Researcher: The target, an anti-sigma factor antagonist from Mobilicoccus, is MTDLSVTSEDLGPFTVVQATGDIDLVSAPVLRNSLESLFRQGRIRLVLDLRGVPFVDSTGLGILVGAQRAVAPHGGEVRLVCTAERVLRVFSITGLDQVFSVHTTPAEAAASAPPPPGGRGSA

The starting minibinder is PSKSKIKKYKKFEKKLEKAMKKESLSEKEVKDIYKDAKDVFNDFFKDNPEKKEEFGFLVIDDDMDVELALMIFYNVVKAFINILKNQ

A model of the two together, with the target as the first chain:
């Protein structure tokens, strides 16, 4: 039995995926399956709301990176919402705060200007 | 303070830098890197057990994406070197 719950809802062009509970080896399939299901539905602009997640291990980090890799070739993206200092510390230590944009609310994440492409496609 | 530990960790850091620049790694190269990572991490936490909680997220899973694994190992070993330099 896993303590992780995952729900989703739309916010503008984004799908907000809210996770509550620890993300680790035991709970990871719950998050992975939810993200894969959304991808199969064509949902490629994601905000992962981790405010309810007090702990993420390397397995969980792999799921976040995997989701980004799945959507990026299709013009999608994954943005993070995270306020827990322990989890922000993990992102800082691992360098993942350089891979993902990290925000404090889903509204902020969904409203942020898309990062400019590396000098192309910007109008 | 251990000058030999810092040299060991810097050697691994450099190995990781080279691996991250490659287009692909062989299965043997990946296994060797994971073995070195486990050795370095075990060695660090043997002498710095109080740091285990701060790095409690660190789980080495052989099925982990290699590119992610290299990035995590690289940044973690850099953190270890910095900690040792400040002791």
């Amino acid at each position: 039995m896993t303590d992780l719950s995952v729900t989703s809802e739309d916010l503008g062009p984004f799908t907000v995926v809210q996770a509550t509970g620890d993300i680790d080896l035991v709970s990871a399939p719950v998050l992975r399956n939810s993200l894969e299901s959304l991808f199969r539905q064509g949902r490629i602009r994601l905000v992962l709301d981790l405010r309810g997640v007090p702990f993420v291990d390397s397995t969980g980090l792999g799921i976040l990176v995997g989701a980004q890799r799945a959507v990026a070739p299709h013009g999608g993206e994954v943005r993070l919402v995270c306020t827990a200092e322990r989890v922000l510390r993990v992102f800082s230590i691992t360098g993942l705060d350089q891979v993902f944009s990290v925000h404090t609310t889903p509204a902020e994440a969904a409203a942020s200007a898309p990062p400019p492409p590396g000098g192309r496609g910007s109008a | 303070p251990s000058k030999s530990k810092i040299k060991k960790y810097k050697k691994f850091e450099k190995k990781l830098e080279k691996a991250m620049k490659k287009e692909s790694l062989s299965e043997k190269e990946v296994k060797d890197i994971y073995k070195d990572a486990k050795d370095v991490f075990n060695d660090f936490f043997k002498d710095n057990p109080e740091k285990k909680e701060e790095f409690g997220f660190l789980v080495i899973d052989d099925d982990m994406d290699v590119e992610l694994a290299l990035m995590i190992f690289y940044n973690v070993v850099k953190a270890f070197i910095n900690i040792l330099k400040n002791q």

What is the site like?

Modeller: The target offers a hydrophobic patch, including Val90, Ile93 and Leu96, a stretch from Phe55 to Thr59, and arginines 69, 86 and 89. The binder meets it with helices 3 and 4 and the loop between them. All structures and outcomes here are computed, not measured.

Researcher: What do the loop mutations L58Y and D65E do to binding?

Modeller: It is predicted to become much weaker. Glu65 keeps the salt bridge to target Arg69, while Tyr58 loses leucine's faint touch on target Ser58. Such small changes don't explain the drop.

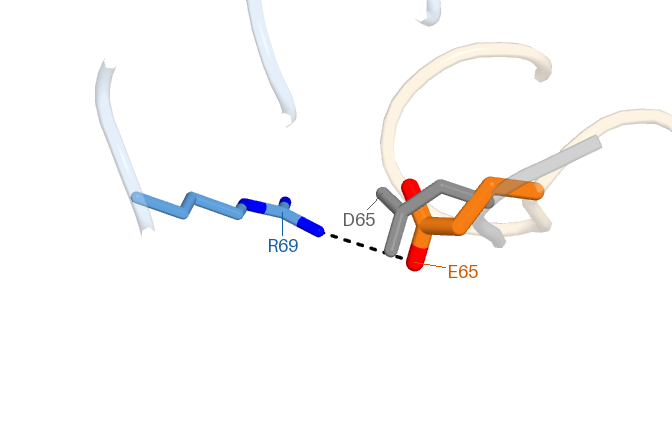
D65E beside target Arg69, with the old side chain gray, the new orange and the target blue. Here and below, any dashes link polar atoms that lie close in one sampled model; the discussion ignores those that don't recur across predictions.

Researcher: Weaker or stronger with E54W in helix 3 and E67W in helix 4?

Modeller: Much weaker, as modelled. The glutamates form salt bridges with target Arg89 and Arg69, respectively. Trp54 merely rests against Arg89, and Trp67 finds no stable partner. Losing both charge pairs probably hurts.

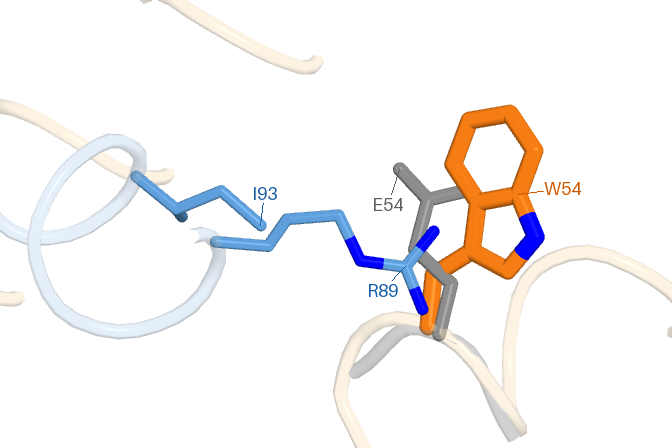
E54W with target Arg89 and Ile93.

Researcher: Does L58M with L68I improve binding, or is it a liability?

Modeller: It's a predicted liability. Met58 settles against target Ser58, and Ile68, in helix 4, adds target Gly62 to leucine's Val65 contact. But binder Phe57 loses a hydrogen bond to Ser58 and binder Ile72 leaves target Thr94, perhaps outweighing the gains.

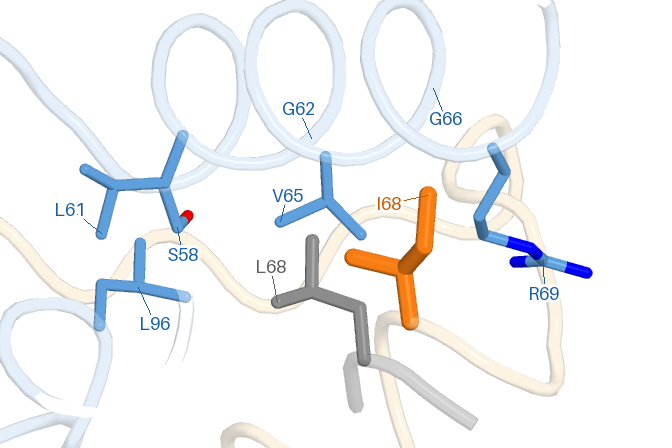
L68I near target Gly62 and Val65.

Researcher: What follows from F57W and E67L?

Modeller: Predicted binding weakens. In the loop, Trp57 retains phenylalanine's hydrogen bonds to target Ser58 and its packing on target Phe55, Val90, Ile93 and Thr94, adding Asp57 and Leu61. Leu67 cannot pair with target Arg69, a plausible cost, though neither mutation is isolated.

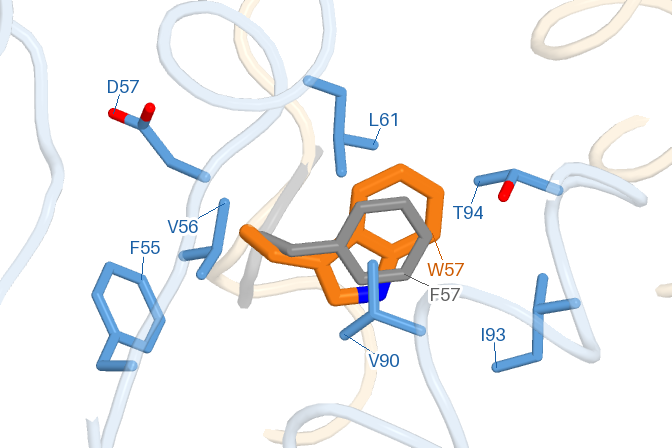
F57W among target Phe55, Leu61, Val90, Ile93 and Thr94.

Researcher: Weaker or stronger with P1M and G56A?

Modeller: Stronger, by prediction, and this becomes the working design. Position 1 has no lasting target contact either way. In the loop, glycine only grazes target Phe55, whereas alanine's methyl packs against it, which may explain the gain.

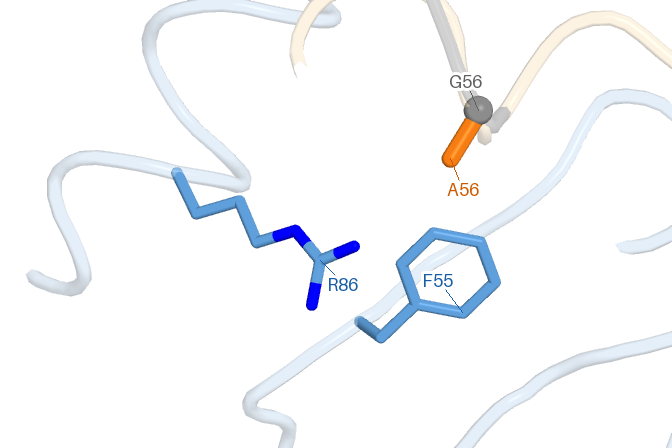
G56A with target Phe55 and Arg86.

Researcher: Do A56L and L58E help or hurt?

Modeller: They hurt predicted binding badly. The variant has no reliable placement on the target, so what replaces Ala56's packing on target Phe55 and Leu58's light contact is unknown.

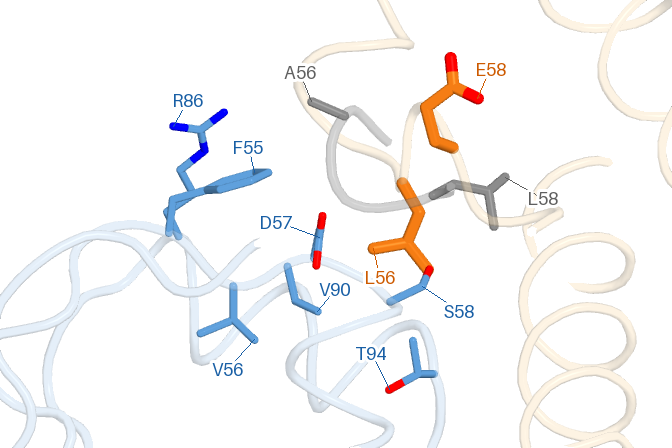
A56L and L58E laid onto the earlier design's pose, near target Phe55 and Ser58.

Researcher: What is the consequence of F57A, D61G and N75S?

Modeller: Much weaker predicted binding, with no trustworthy pose. Alanine removes the ring filling the hydrophobic patch, my main suspect. But Asn75 in helix 4, which hydrogen-bonds to target Thr94's backbone, is also shortened, and glycine may loosen the loop.

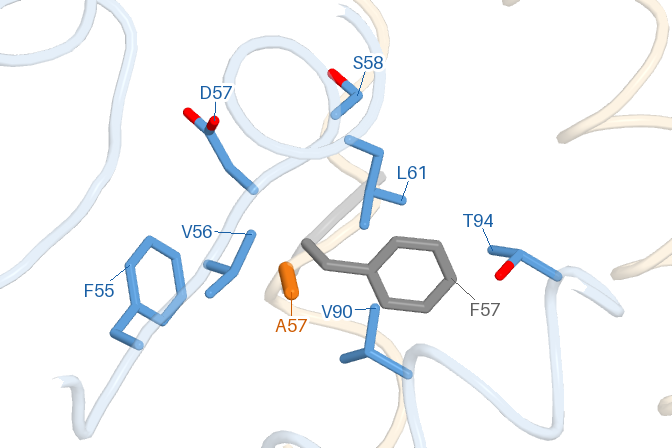
F57A with target Phe55, Val90 and Thr94.

Researcher: Weaker or stronger with F55M, V59N and M71I?

Modeller: Far weaker in the model. Met55, in helix 3, still meets target Ile93, and loop residue Asn59 trades valine's packing on target Asp57 for a hydrogen bond. In helix 4, Ile71 loses methionine's contact with target Leu96, possibly because it reaches less far.

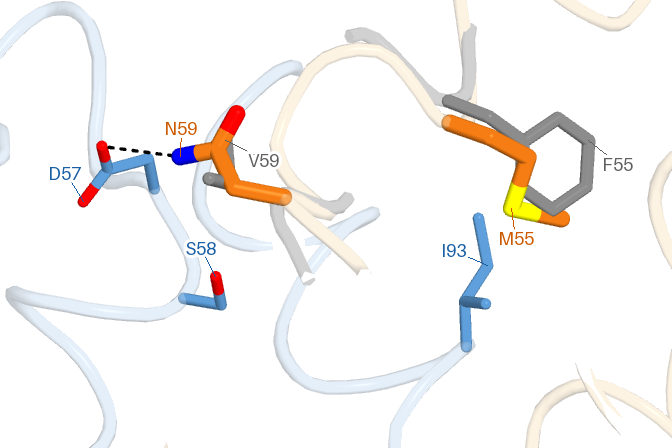
V59N and F55M with target Asp57, Ser58 and Ile93.

Researcher: Are D61Y and M71Y an improvement or a liability?

Modeller: A predicted improvement, and both join the working design. Binder Asp61 hardly reaches the target, whereas Tyr61 lies against target Ser58 and Thr59. Tyr71 keeps the Leu96 contact, covers target Gly95 and Val99, and hydrogen-bonds to Gly95's backbone. Either ring could be responsible.

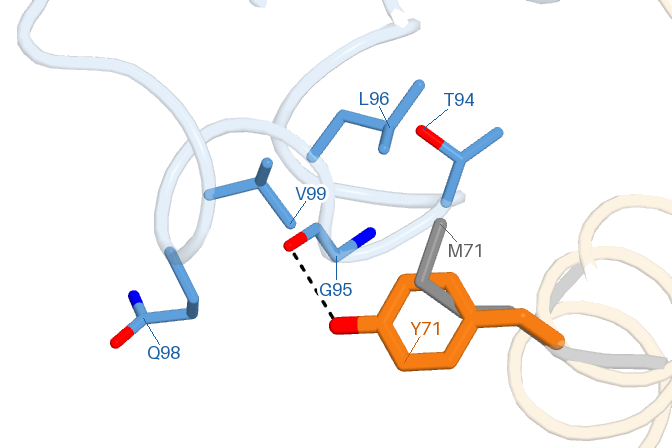
M71Y with target Gly95, Leu96 and Val99.

Researcher: What happens with E54L, F57M and Y71S?

Modeller: Predicted binding falls sharply, and no dependable pose emerges. The salt bridge to target Arg89 and two rings covering hydrophobic surface go together, so their costs can't be separated.

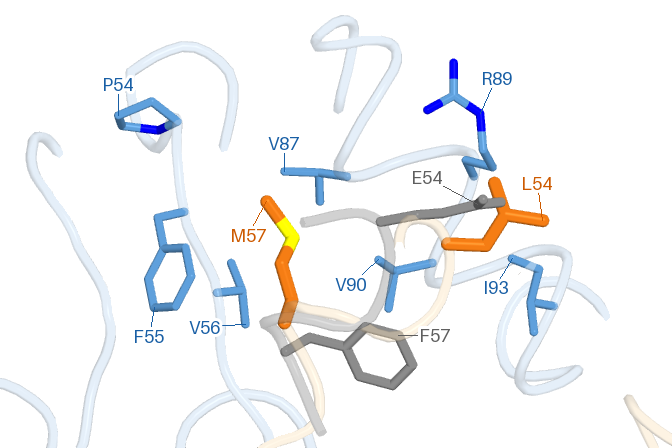
F57M and E54L near target Phe55, Arg89, Val90 and Ile93.

Researcher: Weaker or stronger with F45L and V59N?

Modeller: Neither, by prediction, so the working design stays. Position 45, in helix 2, is off the interface. Asn59 again hydrogen-bonds to target Asp57 and preserves the backbone bond to Ser58. That suggests the earlier loss involving V59N came from F55M or M71I.

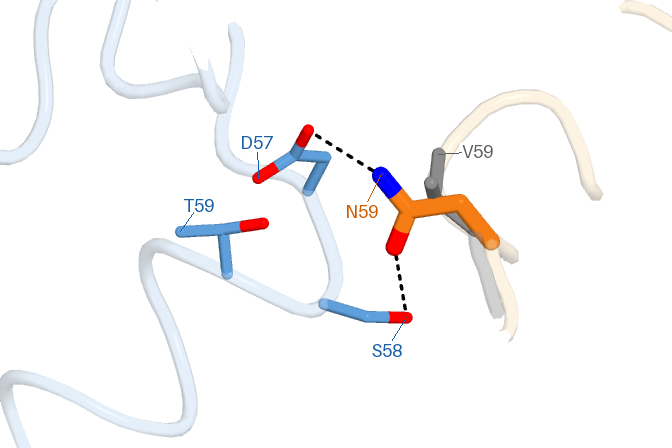
V59N with target Asp57, Ser58 and Thr59.

Researcher: Do Y34F, F45L and A79E help or hurt?

Modeller: They help predicted binding, and all three enter the working design. The two helix 2 positions make no persistent target contact. In helix 4, Ala79 just brushes target Ile93, while Glu79 packs against it and gives target Arg89 a second acidic partner, the likeliest source of the gain.

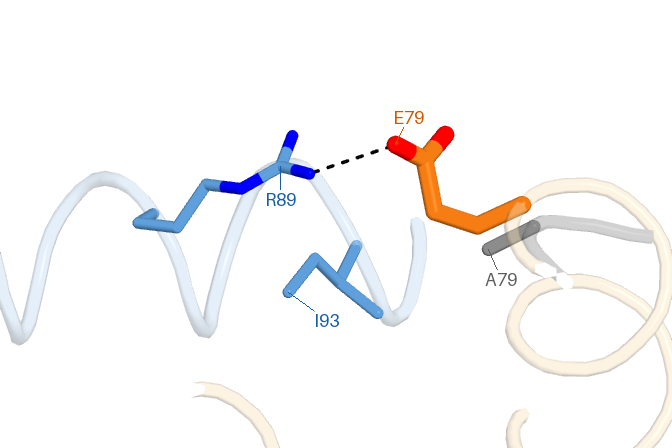
A79E with target Arg89 and Ile93.

Researcher: What do E54Y, M64K and E67Y do?

Modeller: Binding is predicted to become far weaker, with no credible pose. The tyrosines remove salt bridges to target Arg89 and Arg69. Lysine replaces a loop methionine that skims target Ser58, adding positive charge toward an arginine-rich site.

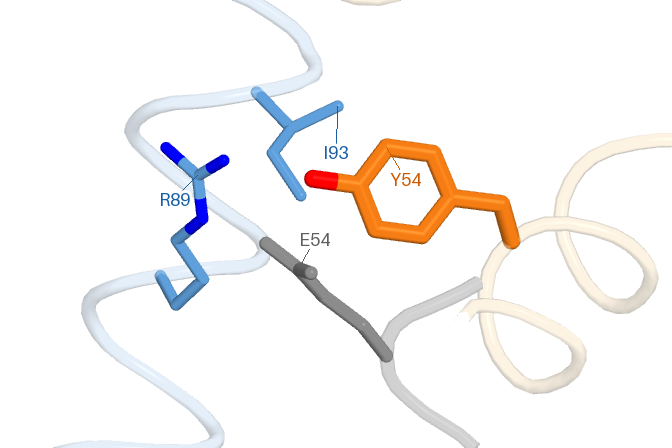
E54Y laid onto the earlier design's pose, with target Arg89 and Ile93.

Researcher: Weaker or stronger with E54D and E79M?

Modeller: Weaker, as computed. The shorter Asp54 still pairs with target Arg89 but no longer reaches Ile93. Met79 keeps its Ile93 contact but loses the salt bridge. Glutamate seems to suit both positions by combining reach with charge.

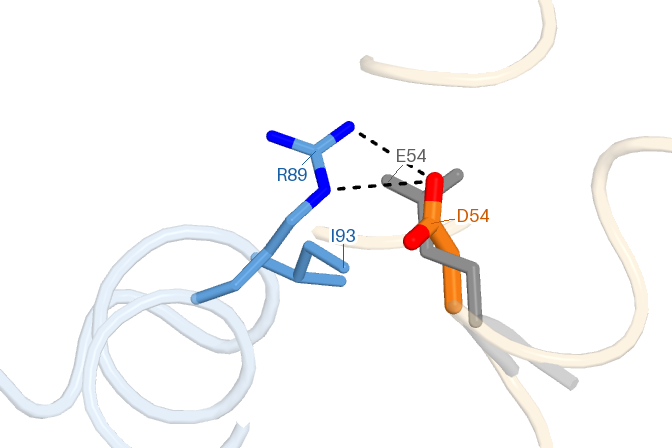
E54D with target Arg89 and Ile93.

Researcher: Are A56R and D65Q an improvement or a liability?

Modeller: Neither; predicted binding is about level, and they aren't kept. Arg56 packs more fully than alanine on target Phe55 but sits near the like-charged target Arg86. Gln65 gives up the salt bridge to target Arg69. The effects may cancel, or each be small.

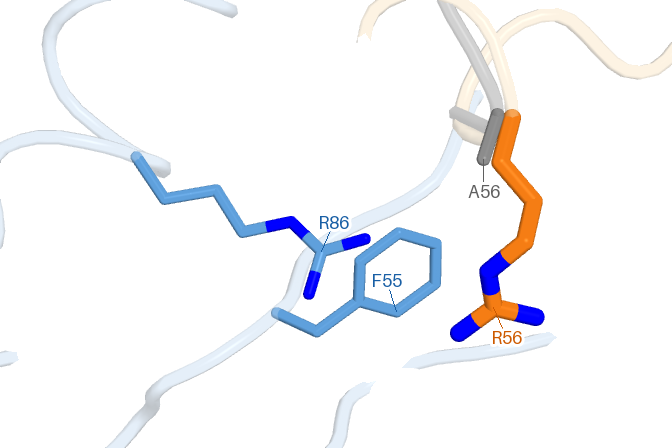
A56R with target Phe55 and Arg86.

Researcher: What is the effect of E53Q and N75R?

Modeller: Predicted binding weakens. In helix 3, Gln53 replaces a salt bridge to target Arg86 with hydrogen bonds. Arg75 bonds to the backbone of target Ser92 and Ile93 instead of Thr94, and binder Tyr71 slips off target Gly95. Either change could be costly.

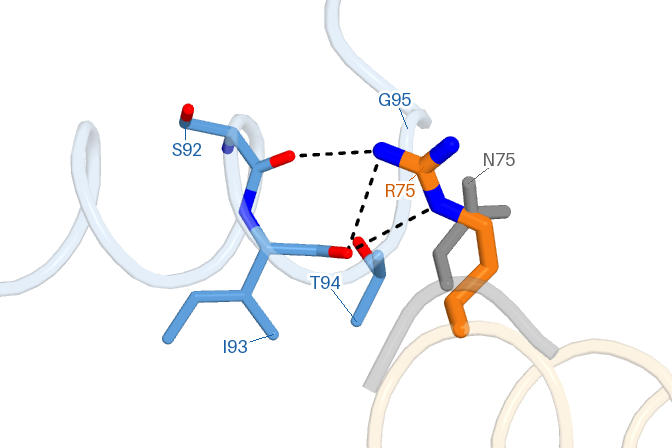
N75R with target Ser92, Ile93, Thr94 and Gly95.

Researcher: Which design comes out best?

Modeller: The one carrying P1M, Y34F, F45L, G56A, D61Y, M71Y and A79E. It has a confidently modelled interface and far better predicted binding than the start.

Its sequence is MSKSKIKKYKKFEKKLEKAMKKESLSEKEVKDIFKDAKDVFNDFLKDNPEKKEEFAFLVIYDDMDVELALYIFYNVVKEFINILKNQ

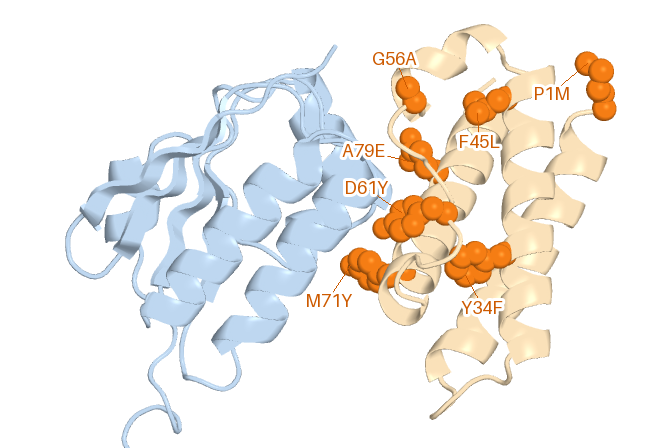
The final complex, target pale blue and binder pale orange, with changed side chains as orange spheres.

Researcher: So what does this target want?

Modeller: The predictions favor an aromatic ring at binder position 57, over target Val90, Ile93 and Thr94, with the loop backbone bonded to target Ser58. They favor tyrosines at 61 and 71, alanine over glycine at 56, and Asn75 against target Thr94's backbone. Around this core, glutamates suit the target's arginines: 53 for Arg86, 54 and 79 for Arg89, and 67 for Arg69. Binder positions 59 and 65 look more tolerant.

Avoid neutralizing those glutamates or shrinking the side chains at 57 and 71, and be wary of replacing binder Leu58. Every trial changes several residues, so these preferences remain inferences.